Interviewer: The target is a thioredoxin-like fold domain-containing protein from unclassified Alphaproteobacteria: MSKVAWLFVFWVGVLAAMPPTDAARDLQTSAAPGPSLQLIVLEVDGCIYCDVFRRRLLAAYQSSKQGKRAPIRFVNINDPALGDLGLTQPVGIVPTFIMLENNQEIGRIPGLMGHQDFFRAIDYMLIGH

The starting design is a 91-residue minibinder: VRELFEELMEEFARRYMEYLEENDVEDIKEDIEAQNKFYAEFFEKVLERLREEGYSDEEIEEVADEIILMMAEYQQFFAELRDEYLRRLRR

Folding the sequences together gives this model.
């Protein structure tokens, strides 16, 4: 004998167990602990300068105090989501490093730099932030 | 290595302007993708010259990223050449 009534009771129970907004939902909708800062790297496929950054600087950045404050994210310039970023000017060079604060551009580094110059430029962009 | 790179740079500035014309570059996005192909070709030319001068594959591999970092010093210069080219097209 099939227990079709059992499945129906389960379905009703699921509805009753769906509480209105409670502490768990409020915690999920609370401002998540995320960085107010984010470093965006604009790239394209086959970018030799972007490849050098990934080989020579990326790990150092991700382990640095700066990288922990402003997590790095790579975005292809052909990605439609590029238009959703708060960029202040068009991108003319890849890589371009863009510091966002609350999804608004506060500074940029156009092009690949050596380690020392890159971190100095990052620090400069973070002054007062 | 820097001396060799600088010897090639003037030639490659002229070739970059020819590349823009040959590819009918009218848009910055199209230029960025075309530039990457051009830069890869220039990089390979530098490596070929190092091999001709007797550098081993291991020696070249050790300096390859430094060569690309030297090339990167010129990224803004090539962007200015492109911007001047595009301005002249619109006159």
């Amino acid at each position: 004998m099939s227990k079709v009534a059992w499945l129906f009771v389960f379905w009703v129970g699921v509805l009753a167990a769906m509480p209105p907004t409670d502490a768990a939902r409020d915690l999920q909708t609370s401002a998540a602990p995320g960085p107010s800062l984010q470093l965006i790297v604009l790239e394209v496929d086959g970018c030799i300068y972007c490849d050098v950054f990934r080989r020579r600087l990326l790990a150092a950045y991700q382990s640095s105090k700066q990288g922990k404050r402003a997590p790095i994210r790579f975005v292809n310039i052909n990605d439609p989501a590029l238009g959703d970023l708060g960029l202040t000017q068009p991108v003319g060079i890849v890589p371009t490093f863009i510091m966002l604060e609350n999804n608004q551009e506060i500074g940029r580094i156009p092009g690949l730099m050596g380690h020392q110059d890159f971190f100095r430029a990052i620090d400069y962009m973070l002054i007062g932030h | 290595v820097r001396e060799l790179f600088e010897e090639l740079m003037e030639e490659f500035a002229r070739r970059y302007m020819e590349y823009l014309e040959e590819n009918d570059v009218e848009d910055i996005k199209e230029d960025i993708e075309a530039q990457n192909k051009f830069y890869a070709e220039f990089f390979e030319k530098v490596l070929e010259r190092l091999r001709e001068e007797g550098y081993s594959d291991e020696e070249i591999e050790e300096v390859a990223d430094e060569i690309i970092l030297m090339m990167a010093e010129y990224q803004q210069f090539f962007a200015e050449l492109r911007d001047e080219y595009l301005r002249r097209l619109r006159r």

How does it sit?

Designer: Its second and third helices meet the target. Binder Tyr39, Ile68, Met71 and Ala72 gather around target Tyr49, Gln75 hydrogen-bonds to the backbone of target Val94 and Leu112, and Asp65 forms salt bridges with target Arg55 and Arg56. All structures and binding effects here are computed, not measured. Each step alters the template, the best binder so far.

Interviewer: Do isoleucine 32 to leucine, asparagine 36 to isoleucine and leucine 69 to glutamate leave binding intact?

Designer: No, predicted binding is badly impaired, and no reliable pose emerges. Leu69 normally lies against target Val52 and Leu112, where a charge probably fits poorly, though any of the substitutions could contribute.

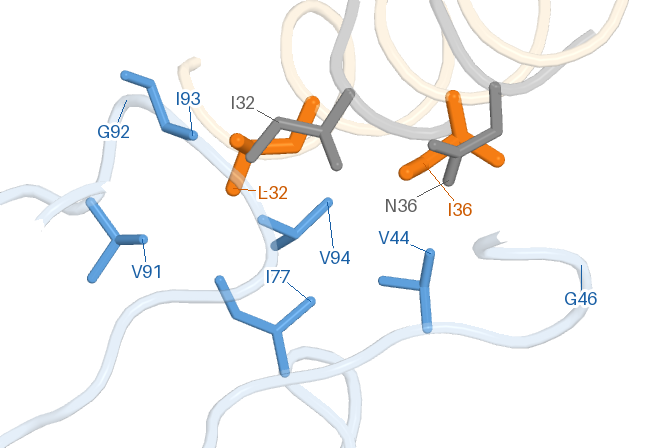
Isoleucine 32 to leucine and asparagine 36 to isoleucine near target Val44 and Ile77, with old side chains gray, new ones orange and target residues blue. Dashes in these pictures mark polar contacts in a single prediction; the text follows the consensus of the predictions, so the two can differ.

Interviewer: How do aspartate 65 to glutamine, methionine 71 to isoleucine and alanine 72 to serine stack up against the template?

Designer: Behind it, in the prediction. The binder repositions, with Gln65 beside target Val44 and Asn78. Losing the salt bridges may remove an anchor, but positions 71 and 72 also leave target Tyr49.

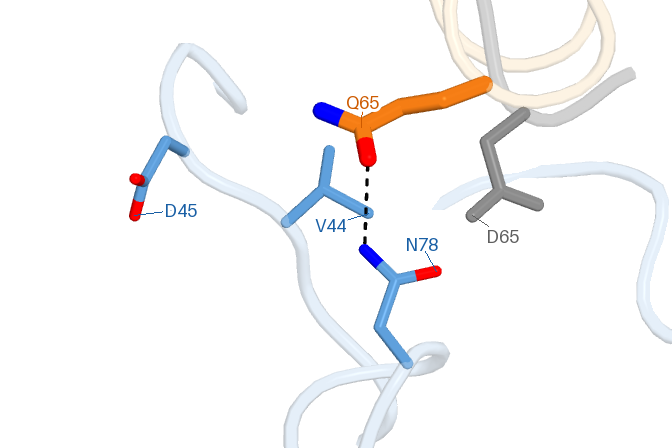
Aspartate 65 to glutamine, with target Val44 and Asn78.

Interviewer: Say what alanine 72 to asparagine does to the interaction.

Designer: It greatly loosens the modelled interaction. Asn72 keeps alanine's contacts and hydrogen-bonds to the backbone of target Leu112, but binder Gln75 loses its bond there. A polar group this large may crowd the spot.

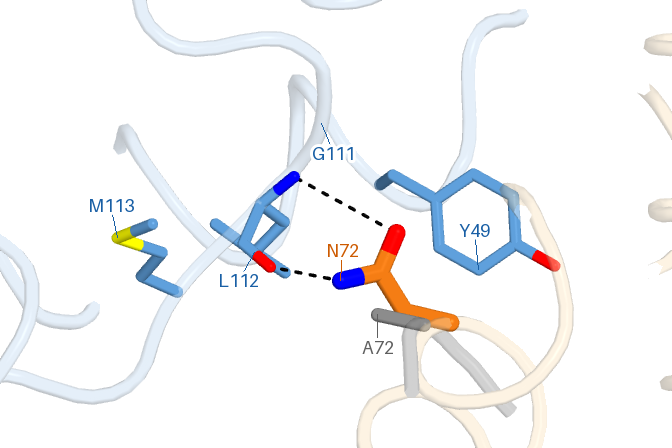
Alanine 72 to asparagine, with target Tyr49 and Leu112.

Interviewer: Sort tyrosine 39 to glutamate, alanine 40 to arginine and alanine 72 to serine, together: stronger, weaker or no change?

Designer: No predicted change, so the template stays. Glu39 hydrogen-bonds to target Tyr49, while Arg40 and Ser72 bond to the target backbone at Gly46 and Leu112, respectively. Binder Gln75 again loses its bond to target Leu112, so gains and losses may cancel.

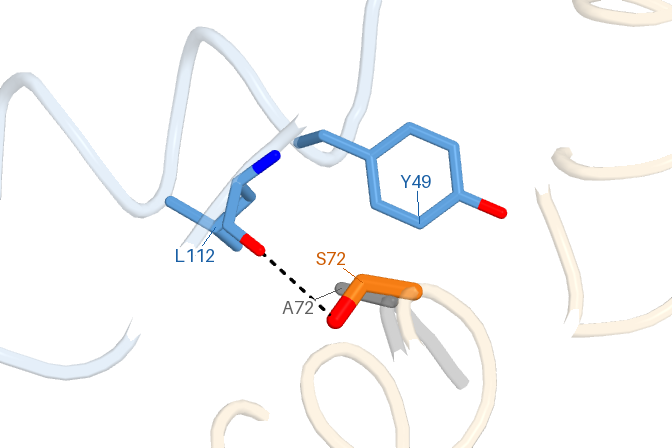
Alanine 72 to serine, with target Tyr49 and Leu112.

Interviewer: Does binding survive asparagine 36 to valine, methionine 71 to leucine and glutamine 75 to isoleucine?

Designer: It is predicted to suffer badly. Val36 adds contact with target Gly46 and Cys47, and Leu71 stays against target Tyr49. Isoleucine's side chain cannot make Gln75's hydrogen bonds, a plausible cost that this step doesn't isolate.

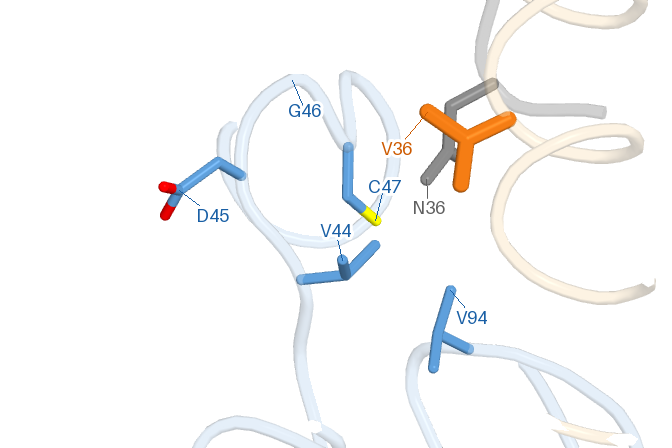
Asparagine 36 to valine, with target Val44, Gly46 and Cys47.

Interviewer: Where do alanine 72 to threonine, glutamine 75 to glutamate and arginine 82 to asparagine place the design?

Designer: Far behind on computed binding. Thr72 keeps alanine's neighbours, but Glu75 trades the backbone bonds for one to target Tyr49, and Asn82 loses arginine's bond to target Gly92. Glutamate resembles glutamine but cannot normally donate hydrogen bonds, which may matter here.

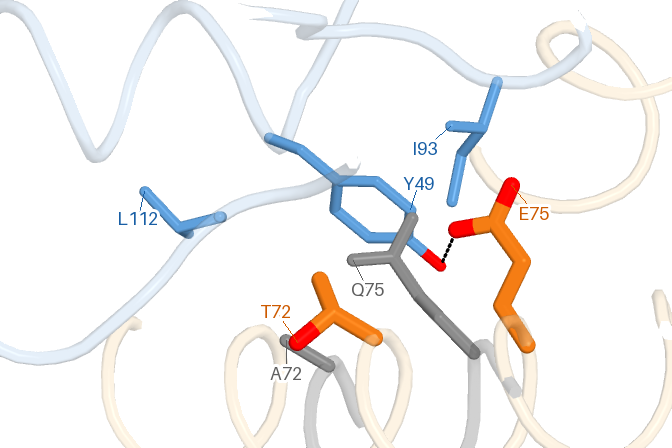
Glutamine 75 to glutamate and alanine 72 to threonine, with target Tyr49, Ile93 and Leu112.

Interviewer: What do isoleucine 32 to tyrosine, alanine 40 to leucine and glutamine 75 to isoleucine do?

Designer: They sharply loosen the predicted interaction, leaving no dependable pose. Gln75's amide is gone again, and tyrosine may be too bulky for Ile32's place against target Ile77 and Val94.

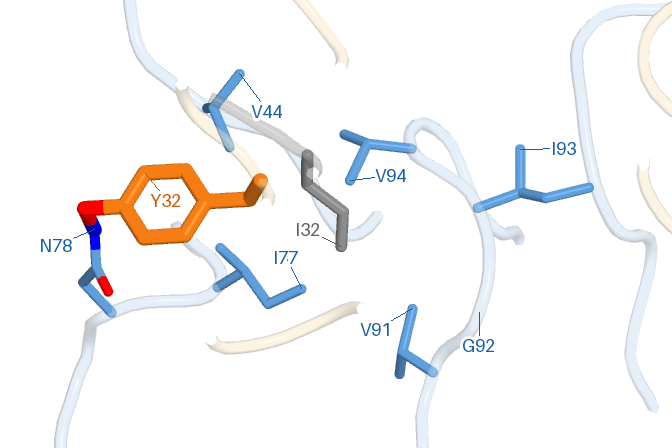
Isoleucine 32 to tyrosine, with target Ile77, Val91 and Val94.

Interviewer: Stronger, weaker or no change for asparagine 36 to glutamine?

Designer: A stronger predicted binder, and the new template. Gln36 keeps contact with target Val44 and extends to Gly46 and Cys47, so the extra length appears to suit this loop. Binder Ile28 and Gln76 also gain contact with target Gly92 and Ile93, respectively.

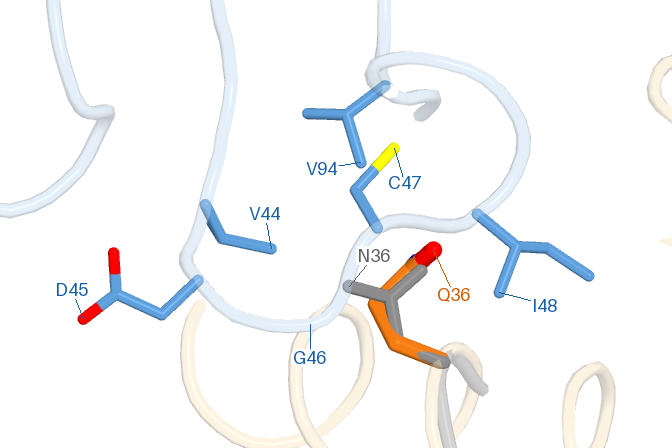
Asparagine 36 to glutamine, with target Val44, Gly46 and Cys47.

Interviewer: Does tyrosine 85 to histidine leave binding intact?

Designer: Yes, predicted binding is essentially untouched. Neither residue holds a contact with the target, although binder Ile28 and Gln76 lose contacts elsewhere. The template keeps tyrosine.

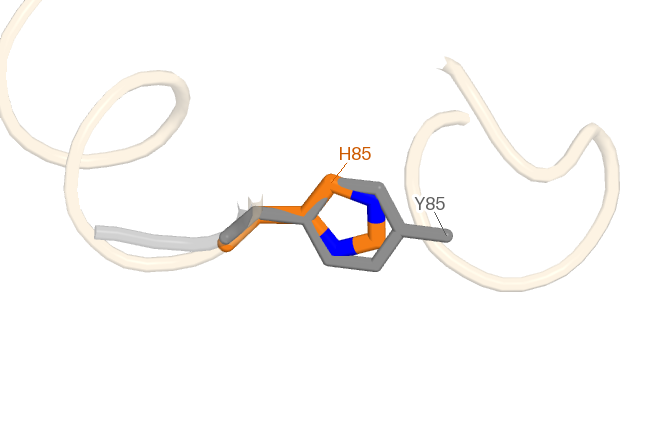
Tyrosine 85 to histidine, with no target residue close enough to draw.

Interviewer: How do alanine 40 to glycine, alanine 72 to valine and glutamine 75 to leucine compare with the template?

Designer: Far behind it in the prediction, with no trustworthy pose. Leucine lacks Gln75's hydrogen-bonding amide, valine may crowd target Tyr49 and Leu112, and glycine tends to destabilize helices. Their effects can't be separated.

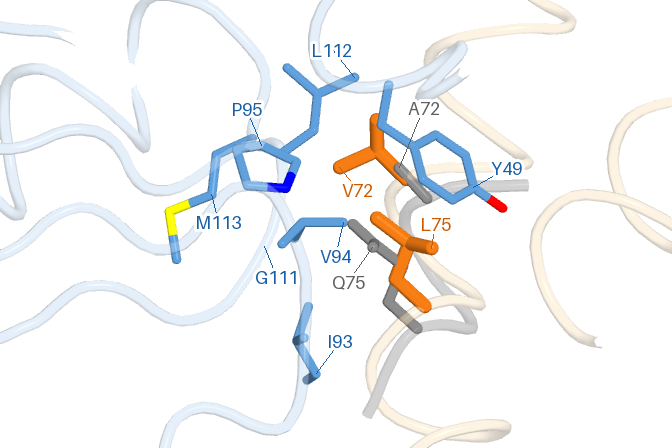
Glutamine 75 to leucine and alanine 72 to valine, laid onto the earlier pose beside target Tyr49, Val94 and Leu112.

Interviewer: Say what isoleucine 32 to phenylalanine, alanine 40 to valine and alanine 72 to aspartate do to the interaction.

Designer: They greatly loosen it in the model. The binder shifts, taking position 32 from target Ile77, Gly92 and Val94 to Arg120, Ala121 and Tyr124, while binder Asp72 only grazes target His115. The original site may resist the ring, the charge or both.

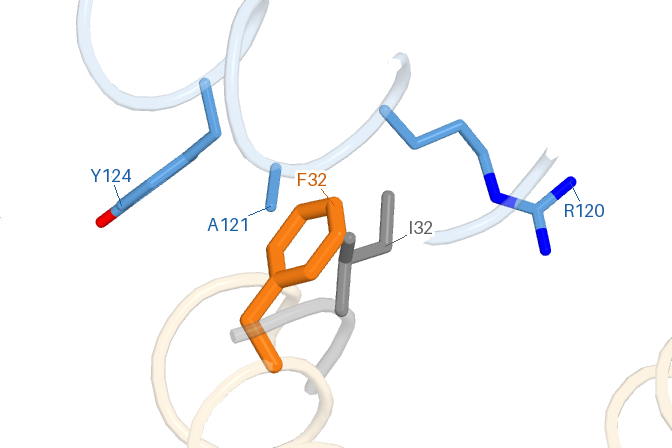
Isoleucine 32 to phenylalanine in the new pose, with target Arg120, Ala121 and Tyr124.

Interviewer: Sort leucine 69 to phenylalanine: stronger, weaker or no change?

Designer: No notable predicted change, so it isn't kept. The ring retains contact with target Val52 and Leu112 and adds Arg56, Leu57, Met113 and Gly114. This patch seems to accept a larger hydrophobic group without rewarding it.

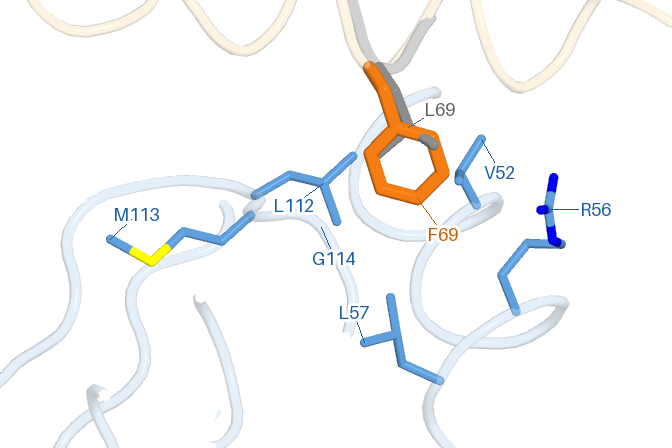
Leucine 69 to phenylalanine, with target Val52, Arg56, Leu57 and Leu112.

Interviewer: Do isoleucine 28 to glutamine, alanine 64 to serine and aspartate 83 to asparagine leave binding intact?

Designer: Yes, and they are predicted to improve it, so all three enter the template. Gln28 reaches target Val91 as well as Gly92, while positions 64 and 83 stay out of contact. Binder Gln76 gains a hydrogen bond to the backbone of target Pro110, and binder Arg82 lets go of target Gly92. The new contacts may explain the gain, but no single substitution can be credited.

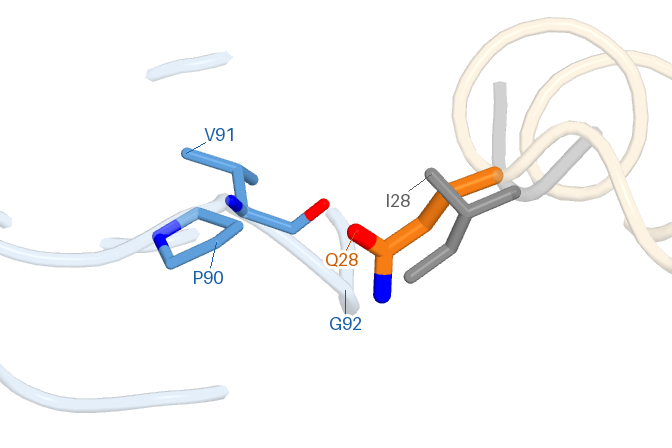
Isoleucine 28 to glutamine, with target Pro90, Val91 and Gly92.

Interviewer: How does glutamate 44 to arginine stack up?

Designer: Behind the template on predicted binding. Neither side chain makes lasting contact with the target. Binder Gln76 loses its bond to target Pro110, so the effect may be indirect.

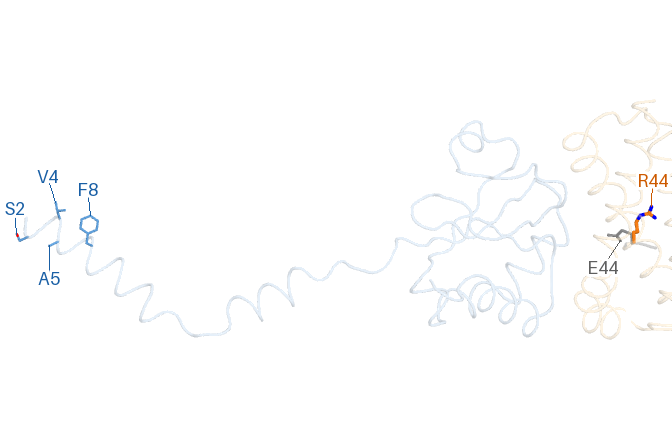
Glutamate 44 to arginine, with target Ser2, Val4, Ala5 and Phe8.

Interviewer: What does arginine 82 to asparagine do on its own?

Designer: It sharply loosens the computed interaction. In this template Arg82 has no persistent target contact, and asparagine gains none, so the contacts don't explain the loss.

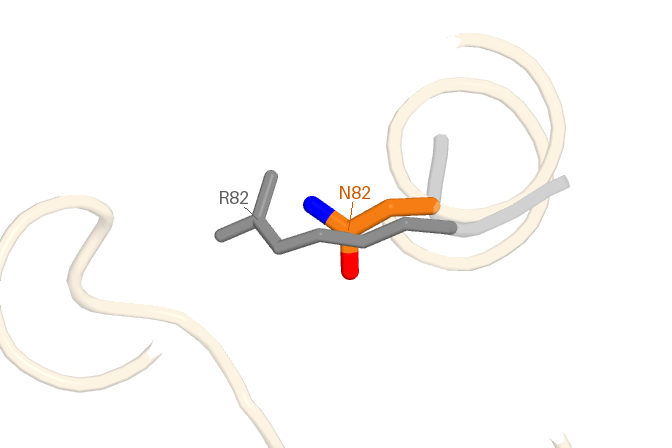
Arginine 82 to asparagine, with no target residue close enough to draw.

Interviewer: Stronger, weaker or no change for tyrosine 39 to glutamate alone?

Designer: A much weaker predicted binder. Glu39 hydrogen-bonds to target Tyr49 but gives up the ring's contact with target Ile48, and binder Gln28 and Leu69 lose contacts too. The bond apparently can't replace that packing. When this substitution came out level earlier, Arg40, Ser72 or the different template may have compensated.

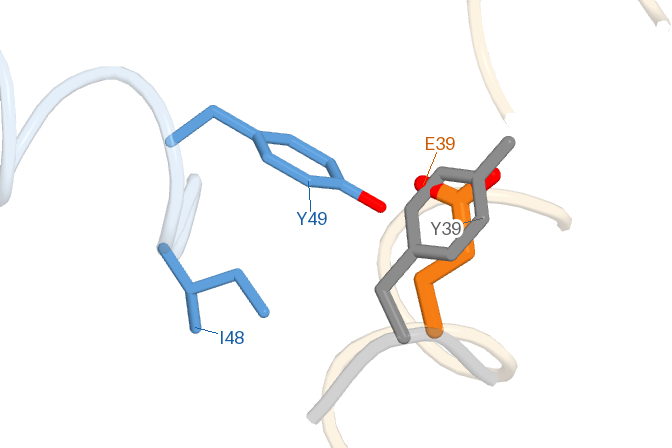
Tyrosine 39 to glutamate, with target Ile48 and Tyr49.

Interviewer: Do alanine 34 to isoleucine, alanine 79 to leucine and glutamate 80 to arginine leave binding intact?

Designer: No, they severely impair predicted binding. Leu79 keeps alanine's contact with target Ile93 and adds Gly92, while binder Gln75 loses its contact with Ile93. Leucine may be crowding that loop, though positions 34 and 80 could matter without touching the target.

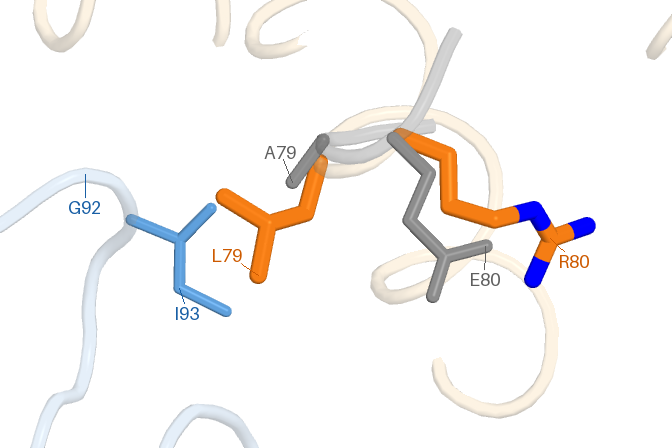
Alanine 79 to leucine and glutamate 80 to arginine, with target Gly92 and Ile93.

Interviewer: Which design is best overall?

Designer: The template carrying Gln28, Gln36, Ser64 and Asn83. Its interface is modelled with confidence, and it is predicted to bind far better than the start: VRELFEELMEEFARRYMEYLEENDVEDQKEDIEAQQKFYAEFFEKVLERLREEGYSDEEIEEVSDEIILMMAEYQQFFAELRNEYLRRLRR

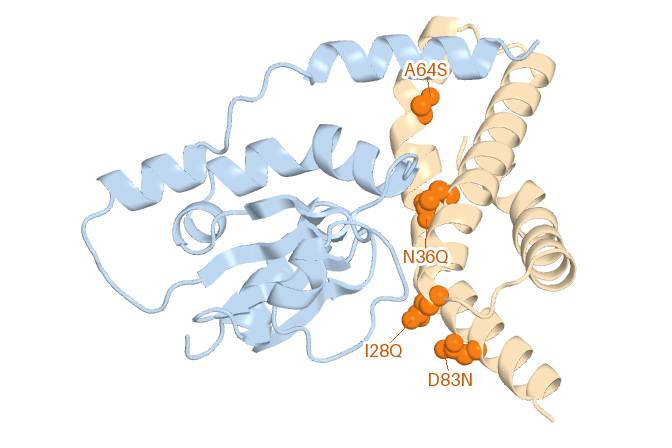
The final complex, with the target pale blue, the binder pale orange and the side chains that differ from the start as orange spheres.

Interviewer: What does this target want from a binder?

Designer: The predictions favor a hydrophobic face over target Ile48, Tyr49, Val52 and Leu112, supplied by binder Tyr39, Phe43, Ile68, Leu69, Met71 and Ala72. Position 69 also accepts phenylalanine, while 72 appears to need a small side chain. Binder Ile32 covers a second patch at target Ile77 and Val94.

Among polar residues, they favor binder Gln36 against the target's Val44 to Cys47 loop, binder Gln75 and Gln76 bonding to the target backbone, and binder Asp65 facing target Arg55 and Arg56. Binder Glu44 and Arg82 are worth keeping despite their lack of lasting contacts.

Single substitutions argue against asparagine at 72 and unaccompanied glutamate at 39. On the weaker evidence of combined substitutions, the predictions also discourage replacing Gln75 or Asp65, putting an aromatic ring at 32, adding bulk at 79, and placing a negative charge at 69 or 72.